# Mutations in a minibinder designed against a lactose-specific EIIA component

The target was the PTS system lactose-specific EIIA component from Sporomusaceae.

Target sequence: MGNVDQIVFSMVADAGDAQALMMQALEWARMGNYKHANTLMARAEEKMLKAHRVQTGLFKKEAEGMEGQCTVLLAHALDQVMNAMLTQKLIQEIIYLYKR

Starting binder sequence: NEEIAEKADELTDLFMKFQRFQEERQRRFLKALEDGEDDEDAEEFARYDYEVNWRMQQRILEIAEEIIAEDDGDDDDRERRRRRSQ

Here is the predicted structure of the unmutated complex.
């Protein structure tokens, strides 16, 4: 497993951690604890920023022709990051609805 | 207020299903990696999984927009109708 694979795994792990935190935040918002929900969302945002920085760096290296293993793993990892971004946007809206 | 809470619960249920789907995707991805990165089945799974995930995202966004909005109709058109009838 090469260095790029380790970076991709780290990006997927950070995105997964963020998604888990956001789902926990949603549970707290359902129970009316918006302060704890917001704390968890802030922690999730930190994880998402780390994953995004890795993603941005990988786009630059992709132009250098890292085919094969990088292509398959990178495509799946980028997909997981995008899923977490969608989760973030929608959970923010759901929490907003609960608070209204 | 009660209608808003029902919409929030509906979106929450959608996200719970989405989260379970994502957990299953992660499990299958990790299994594919354990079987071999160059495994033809793993590559085909990744391509198929991307297509399914994209369709799921589009569907989730459509449902969320419907839940947040009262109608699927033209909101600008509805607002003009309300103003005219007043």

None of these binders was made or assayed, so all structures and effects on binding are predictions.

## A8G/R25E

A8G/R25E was a poorer predicted binder than the starting design, which served as the first template. Binder A8 had rested against target Y98 and hydrogen-bonded to it through the backbone, while R25 had formed a salt bridge with target D79. The variant could not be placed reliably. Glycine may have loosened helix 1, and glutamate may have repelled D79.

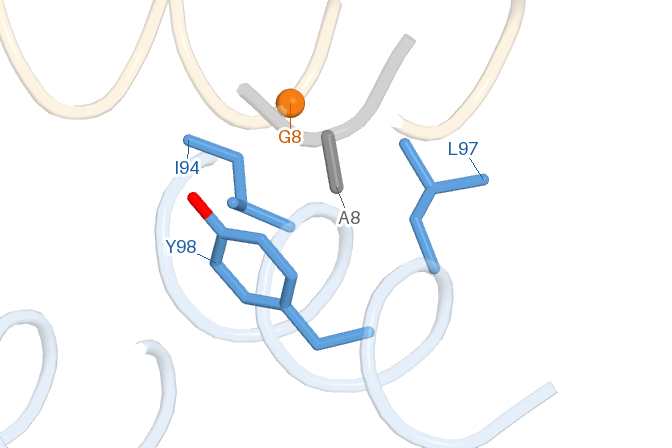
A8G near target I94, L97 and Y98, with the old side chain in gray, the new one in orange and target residues in blue. Only one of the repeated predictions is pictured each time, with dashes for its possible hydrogen bonds; the text goes by what most predictions agree on, which may be fewer bonds.

## F18L/N53S

F18L/N53S left predicted affinity about the same. Binder F18 had only grazed target Q19 and T87, whereas N53 had hydrogen-bonded to target D79 and N83. Neither replacement held a lasting contact, although binder R25 now lay against target H76. The N53 hydrogen bonds appeared dispensable, and the template was retained.

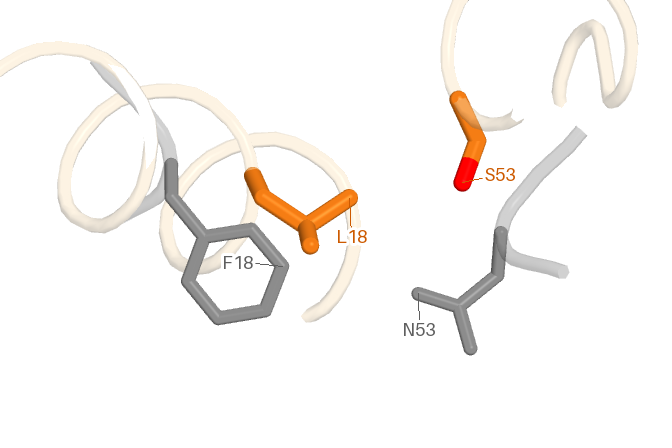
N53S and F18L, with the old binder laid onto the new pose and no target residue near enough to draw.

## A8Q/F29N

Predicted affinity fell with A8Q/F29N, and the binding position became uncertain. Glutamine may have been too large for the close approach of binder A8 to target Y98. Asparagine also removed the ring with which binder F29 had covered target L73 and H76. Either mutation could have been responsible.

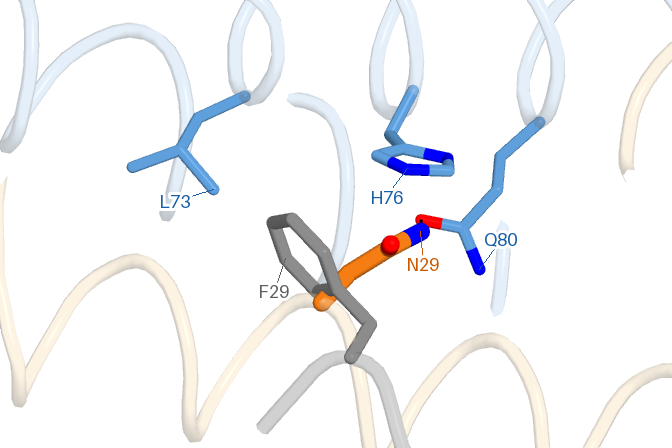
F29N near target L73, H76 and Q80.

## T12Q/R25Y

T12Q/R25Y scored below the template and yielded no dependable model of the complex. Binder T12 had fitted against target L26 and R30 while hydrogen-bonding to Y98, a combination that a longer glutamine might not reproduce. Tyrosine at binder position 25 also lacked the charge to pair with target D79.

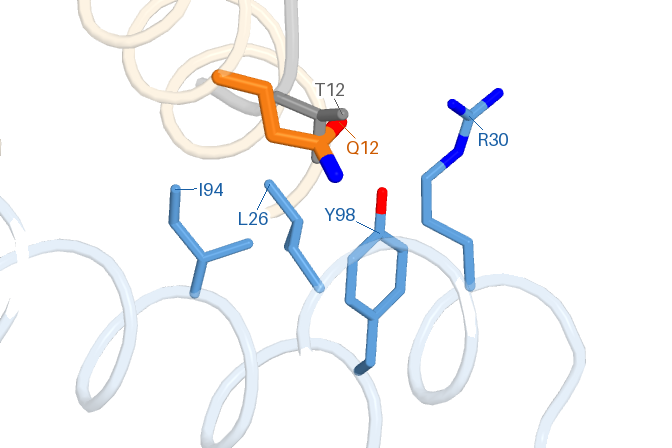
T12Q near target L26, R30, I94 and Y98, with the variant laid onto the earlier design's pose.

## Y50R/A64K

Y50R/A64K was predicted to bind more tightly and became the template. On binder helix 2, A64 had made no consistent contact, but the longer, positive lysine formed a salt bridge with target E93. R50 only brushed target D79, against which Y50 had packed. Binder F15, L30 and N53 gained contacts with target L26, V12 and L86, respectively, while binder E43 left target V72. The salt bridge was a plausible source of the gain, although neither mutation was examined alone.

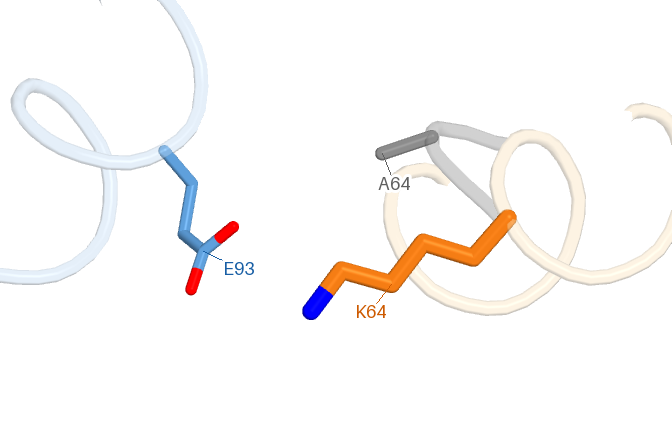
A64K beside target E93, with the old binder laid onto the new pose.

## A5Q/T12V/F15L

Predicted affinity was lower for A5Q/T12V/F15L. Binder Q5 lay more fully against target Y98 than alanine had. V12 still met target L26, R30 and Y98 but lacked the hydroxyl that had hydrogen-bonded to Y98, and binder D9 also lost contact with that tyrosine. L15 kept target M23 and I91, exchanging L26 and T87 for I94. The missing hydrogen bond may have mattered, but its effect was not isolated.

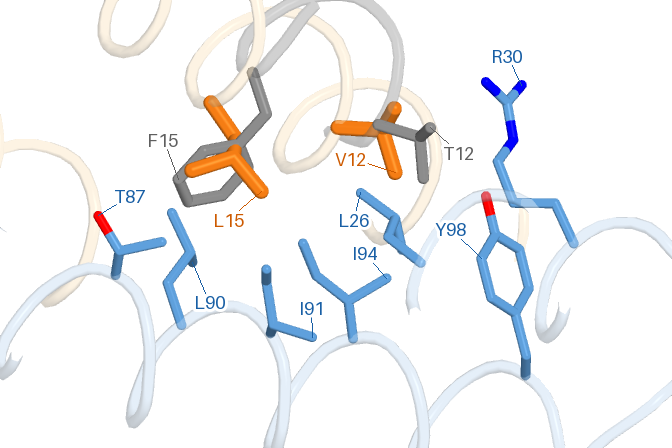
F15L and T12V among target L26, R30, T87, L90, I91, I94 and Y98.

## R25Q/L30R/L33V

R25Q/L30R/L33V scored below the template. Binder R25 had hydrogen-bonded to target Q80, and L30 had packed against target F9 and V12, but neither replacement stayed in contact. Binder L33 had reached target D5, F9 and L73, whereas the shorter valine only skimmed L73. Binder Q26 took over the bond to Q80, which suggested that the cost lay more in the lost nonpolar packing.

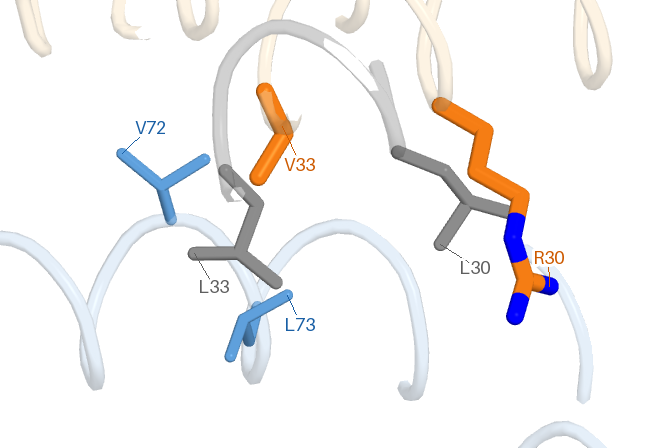
L33V and L30R near target V72 and L73, with the old binder laid onto the new pose.

## R25L/N53M

R25L/N53M had roughly the predicted affinity of the template and was not adopted. The hydrogen bonds from binder R25 to target Q80 and from binder N53 to target N83 both disappeared, while M53 preserved packing against target L86. Binder A8 gained target L97, and binder F15 lost target L26. Neither polar contact seemed essential in this template.

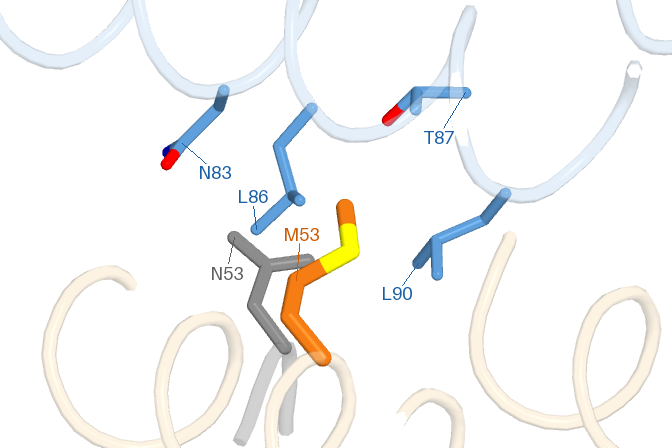
N53M near target N83, L86, T87 and L90.

## F15L/L30F/Q57N

Predicted affinity rose with F15L/L30F/Q57N, which became the template. Binder F30 retained target F9 and V12 and extended to A13. L15 kept target M23 and I91 but gave up L26 and T87, and N57, like the glutamine before it, touched the target only lightly. Broader nonpolar coverage by F30 was one possible explanation. F15L had also appeared in a poorer variant, so its own contribution remained unclear.

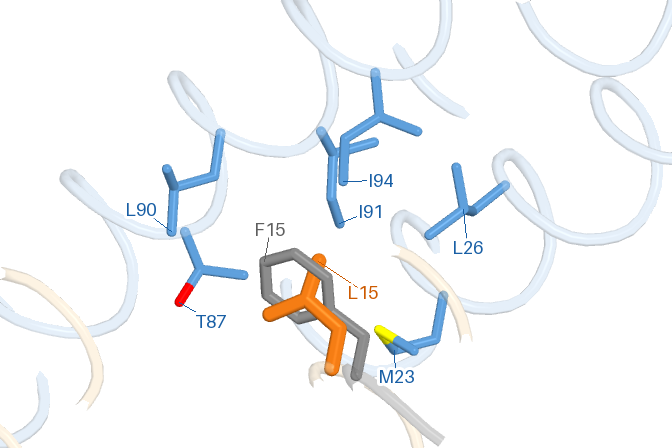
F15L among target M23, L26, T87, L90, I91 and I94.

## F29Y/L33M

F29Y/L33M was predicted to bind more weakly. Binder F29 had nestled among target V8, V12, L73, H76 and A77. Tyrosine kept L73 and H76, added V72 and hydrogen-bonded to the L73 backbone, but left V8, V12 and A77. Binder M33 lost the contacts of leucine with target D5, F9 and L73. The new hydrogen bond apparently did not make up for the lost packing.

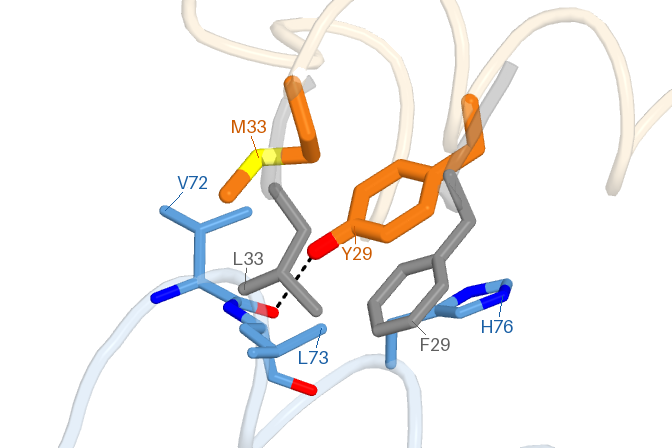
F29Y and L33M near target V72, L73 and H76, with the old binder laid onto the new pose.

## A32V/L33I

A32V/L33I was a much poorer predicted binder. Locally, little changed: binder position 32 still grazed target L73, and I33 kept target F9 and L73 while exchanging D5 for M1. Farther away, binder M56, I60 and I63 lost target L90, E93 and L97, respectively. Adjacent β-branched residues may have strained helix 1, but the local contacts did not explain so large a drop.

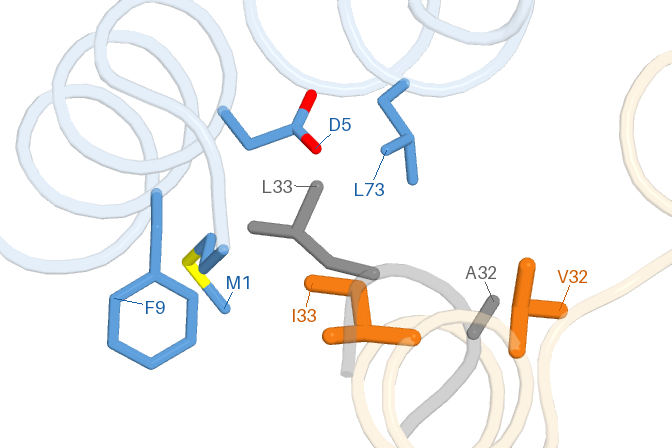
L33I and A32V near target M1, D5, F9 and L73.

## F29Y/D39E/I68L

Predicted affinity fell with F29Y/D39E/I68L. Of the target residues that had surrounded binder F29, tyrosine retained only H76. Binder E39 lay against target V72, whereas aspartate had just brushed H76, and binder position 68 made no regular contact before or after. Tyrosine again seemed a poor fit for the largely nonpolar site that phenylalanine occupied in this template.

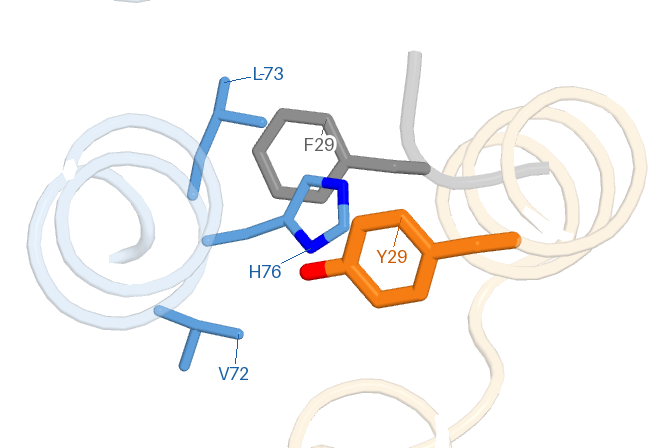
F29Y near target V72, L73 and H76, with the old binder laid onto the new pose.

## F30H/K64M

F30H/K64M was a better predicted binder and became the template. Binder H30 gave up target F9, V12 and A13, while M64 replaced the salt bridge to target E93 with packing against K89, L90 and E93. The binder shifted, bringing its L11, L15 and F18 against target E93, L90 and L86, respectively. Binder D9 lost its polar bonds to target R30 and Y98, and binder T12 left target L26.

Methionine can lie along both leucine and the aliphatic stems of charged residues, which may have suited this surface. The gain probably reflected the rearranged interface, to which either mutation could have contributed.

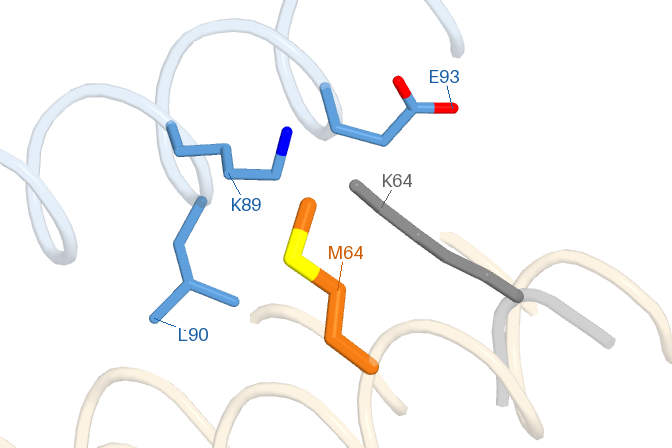
K64M against target K89, L90 and E93, with the old binder laid onto the new pose.

## Q22S/I68L

Q22S/I68L scored far below the template. Binder Q22 had hydrogen-bonded to target Q19 and T87 and rested against N83, but the short serine scarcely reached Q19. Binder I68, which in the shifted template lay against target E93, lost that contact as leucine. The binder moved again, recovering earlier contacts with target Y98 and L26, while its I4, L11 and L15 left target R100, E93 and I94. One or both original residues probably supported the shifted arrangement.

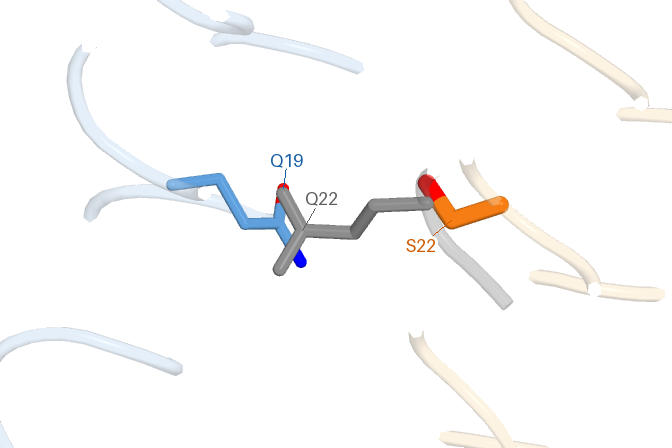
Q22S near target Q19, with the old binder laid onto the new pose.

## F29Y/L33D

Predicted affinity was essentially unchanged by F29Y/L33D, and the template stayed. Binder Y29 kept target V72 and H76 but lost L73, and binder R50 gained packing against target D79. L33 had by now only skimmed target Q69, V72 and L73, so the lack of contact from D33 likely cost little. This end of helix 1 seemed more tolerant since the shift.

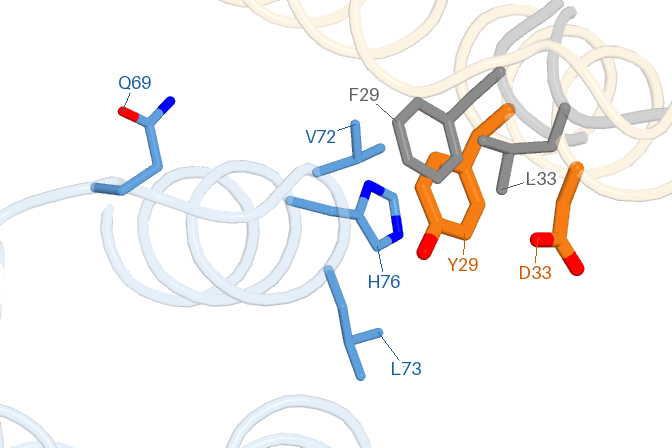
F29Y and L33D near target Q69, V72, L73 and H76.

## R25N/L33Y/L61E

Predicted affinity fell sharply with R25N/L33Y/L61E. Binder N25 lost the hydrogen bond to target H76 and the salt bridge to D79 that arginine had made, and E61 abandoned the contact of leucine with target L86. Binder Y33 hydrogen-bonded to target D5 and packed against F9, Q69 and L73. The binder shifted, regaining earlier contacts with target Y98 and L26, as its I4, L11 and L15 left target R100, E93 and L90. Lost anchors, a pull from the new tyrosine, or both may have displaced it.

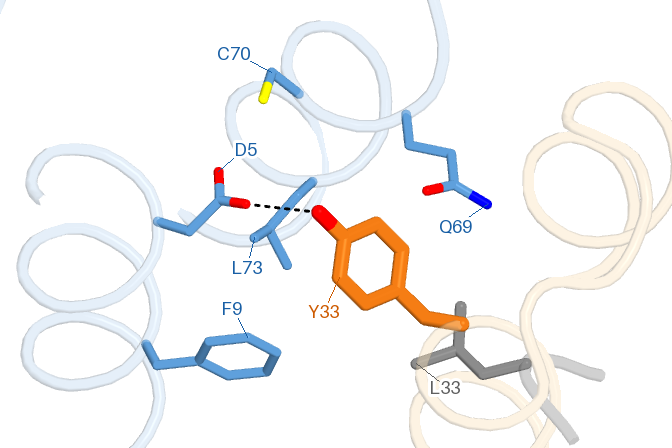
L33Y near target D5, F9, Q69, C70 and L73, with the old binder laid onto the new pose.

## M64Q/I68H

M64Q/I68H was predicted to bind far more weakly. Binder Q64 kept target E93 but lost K89 and L90, and H68 lost the contact of isoleucine with E93. Binder L15, A46 and R50 also left target I94, V72 and A75, respectively. New contacts, including a hydrogen bond from binder N57 to target K89, did not compensate. Glutamine is about as long as methionine, which suggested that nonpolar character at one or both positions mattered more than reach.

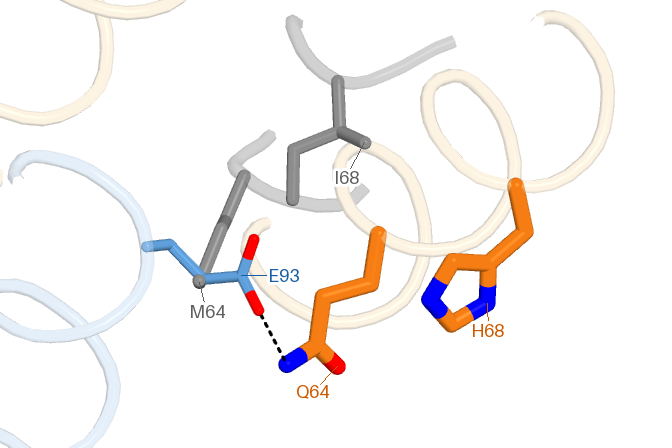
M64Q and I68H near target E93, with the old binder laid onto the new pose.

## Final design

The best design was the template established by F30H/K64M, carrying F15L/L30H/Y50R/Q57N/A64M relative to the start. Its predicted affinity was far higher than that of the starting design, and its interface was modelled with confidence.

Final binder sequence: NEEIAEKADELTDLLMKFQRFQEERQRRFHKALEDGEDDEDAEEFARYDREVNWRMNQRILEIMEEIIAEDDGDDDDRERRRRRSQ

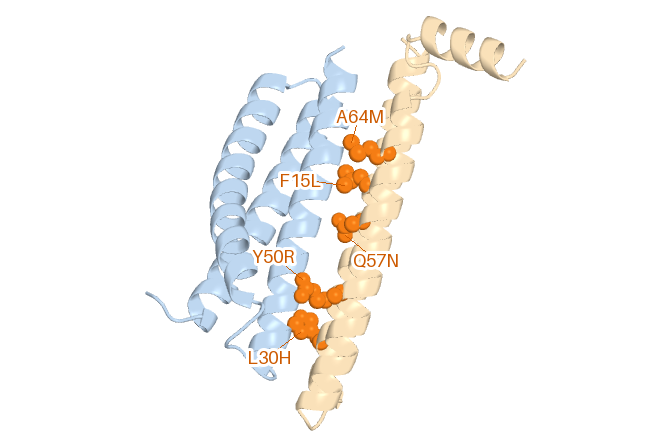
The final complex, with the target in pale blue, the binder in pale orange and side chains that differ from the start as orange spheres.

## What the predictions favored

The predictions favored nonpolar coverage of the target helical surface from L86 to Y98. On binder helix 1, I4 and a small A8 met target L97, while L11, L14, L15 and F18 together covered target L86, L90, I91, I94 and M23. On helix 2, I60 and L61 met target L86, M64 spanned K89, L90 and E93, and I68 lay against E93.

The adjoining polar surface was matched by hydrogen-bonding and positive side chains. Binder Q22 reached target Q19 and T87, binder Q26 bonded to target H76 and Q80, and binder N57 bonded to target N83. Binder R25 and R50 paired with target D79, and R50 also with E62, although R25 and N53 had been replaceable in an earlier template. An aromatic ring at binder position 29 covered target V72 and H76, with tyrosine tolerated only after the shift.

Because mutations always came in groups, these preferences remained inferences. The predictions argued against shortening binder Q22, placing polar residues at 61 or at both 64 and 68, and pairing β-branched residues at 32 and 33. They also gave little reason to pursue target F9 with added bulk at the expense of packing around L86, L90 and E93.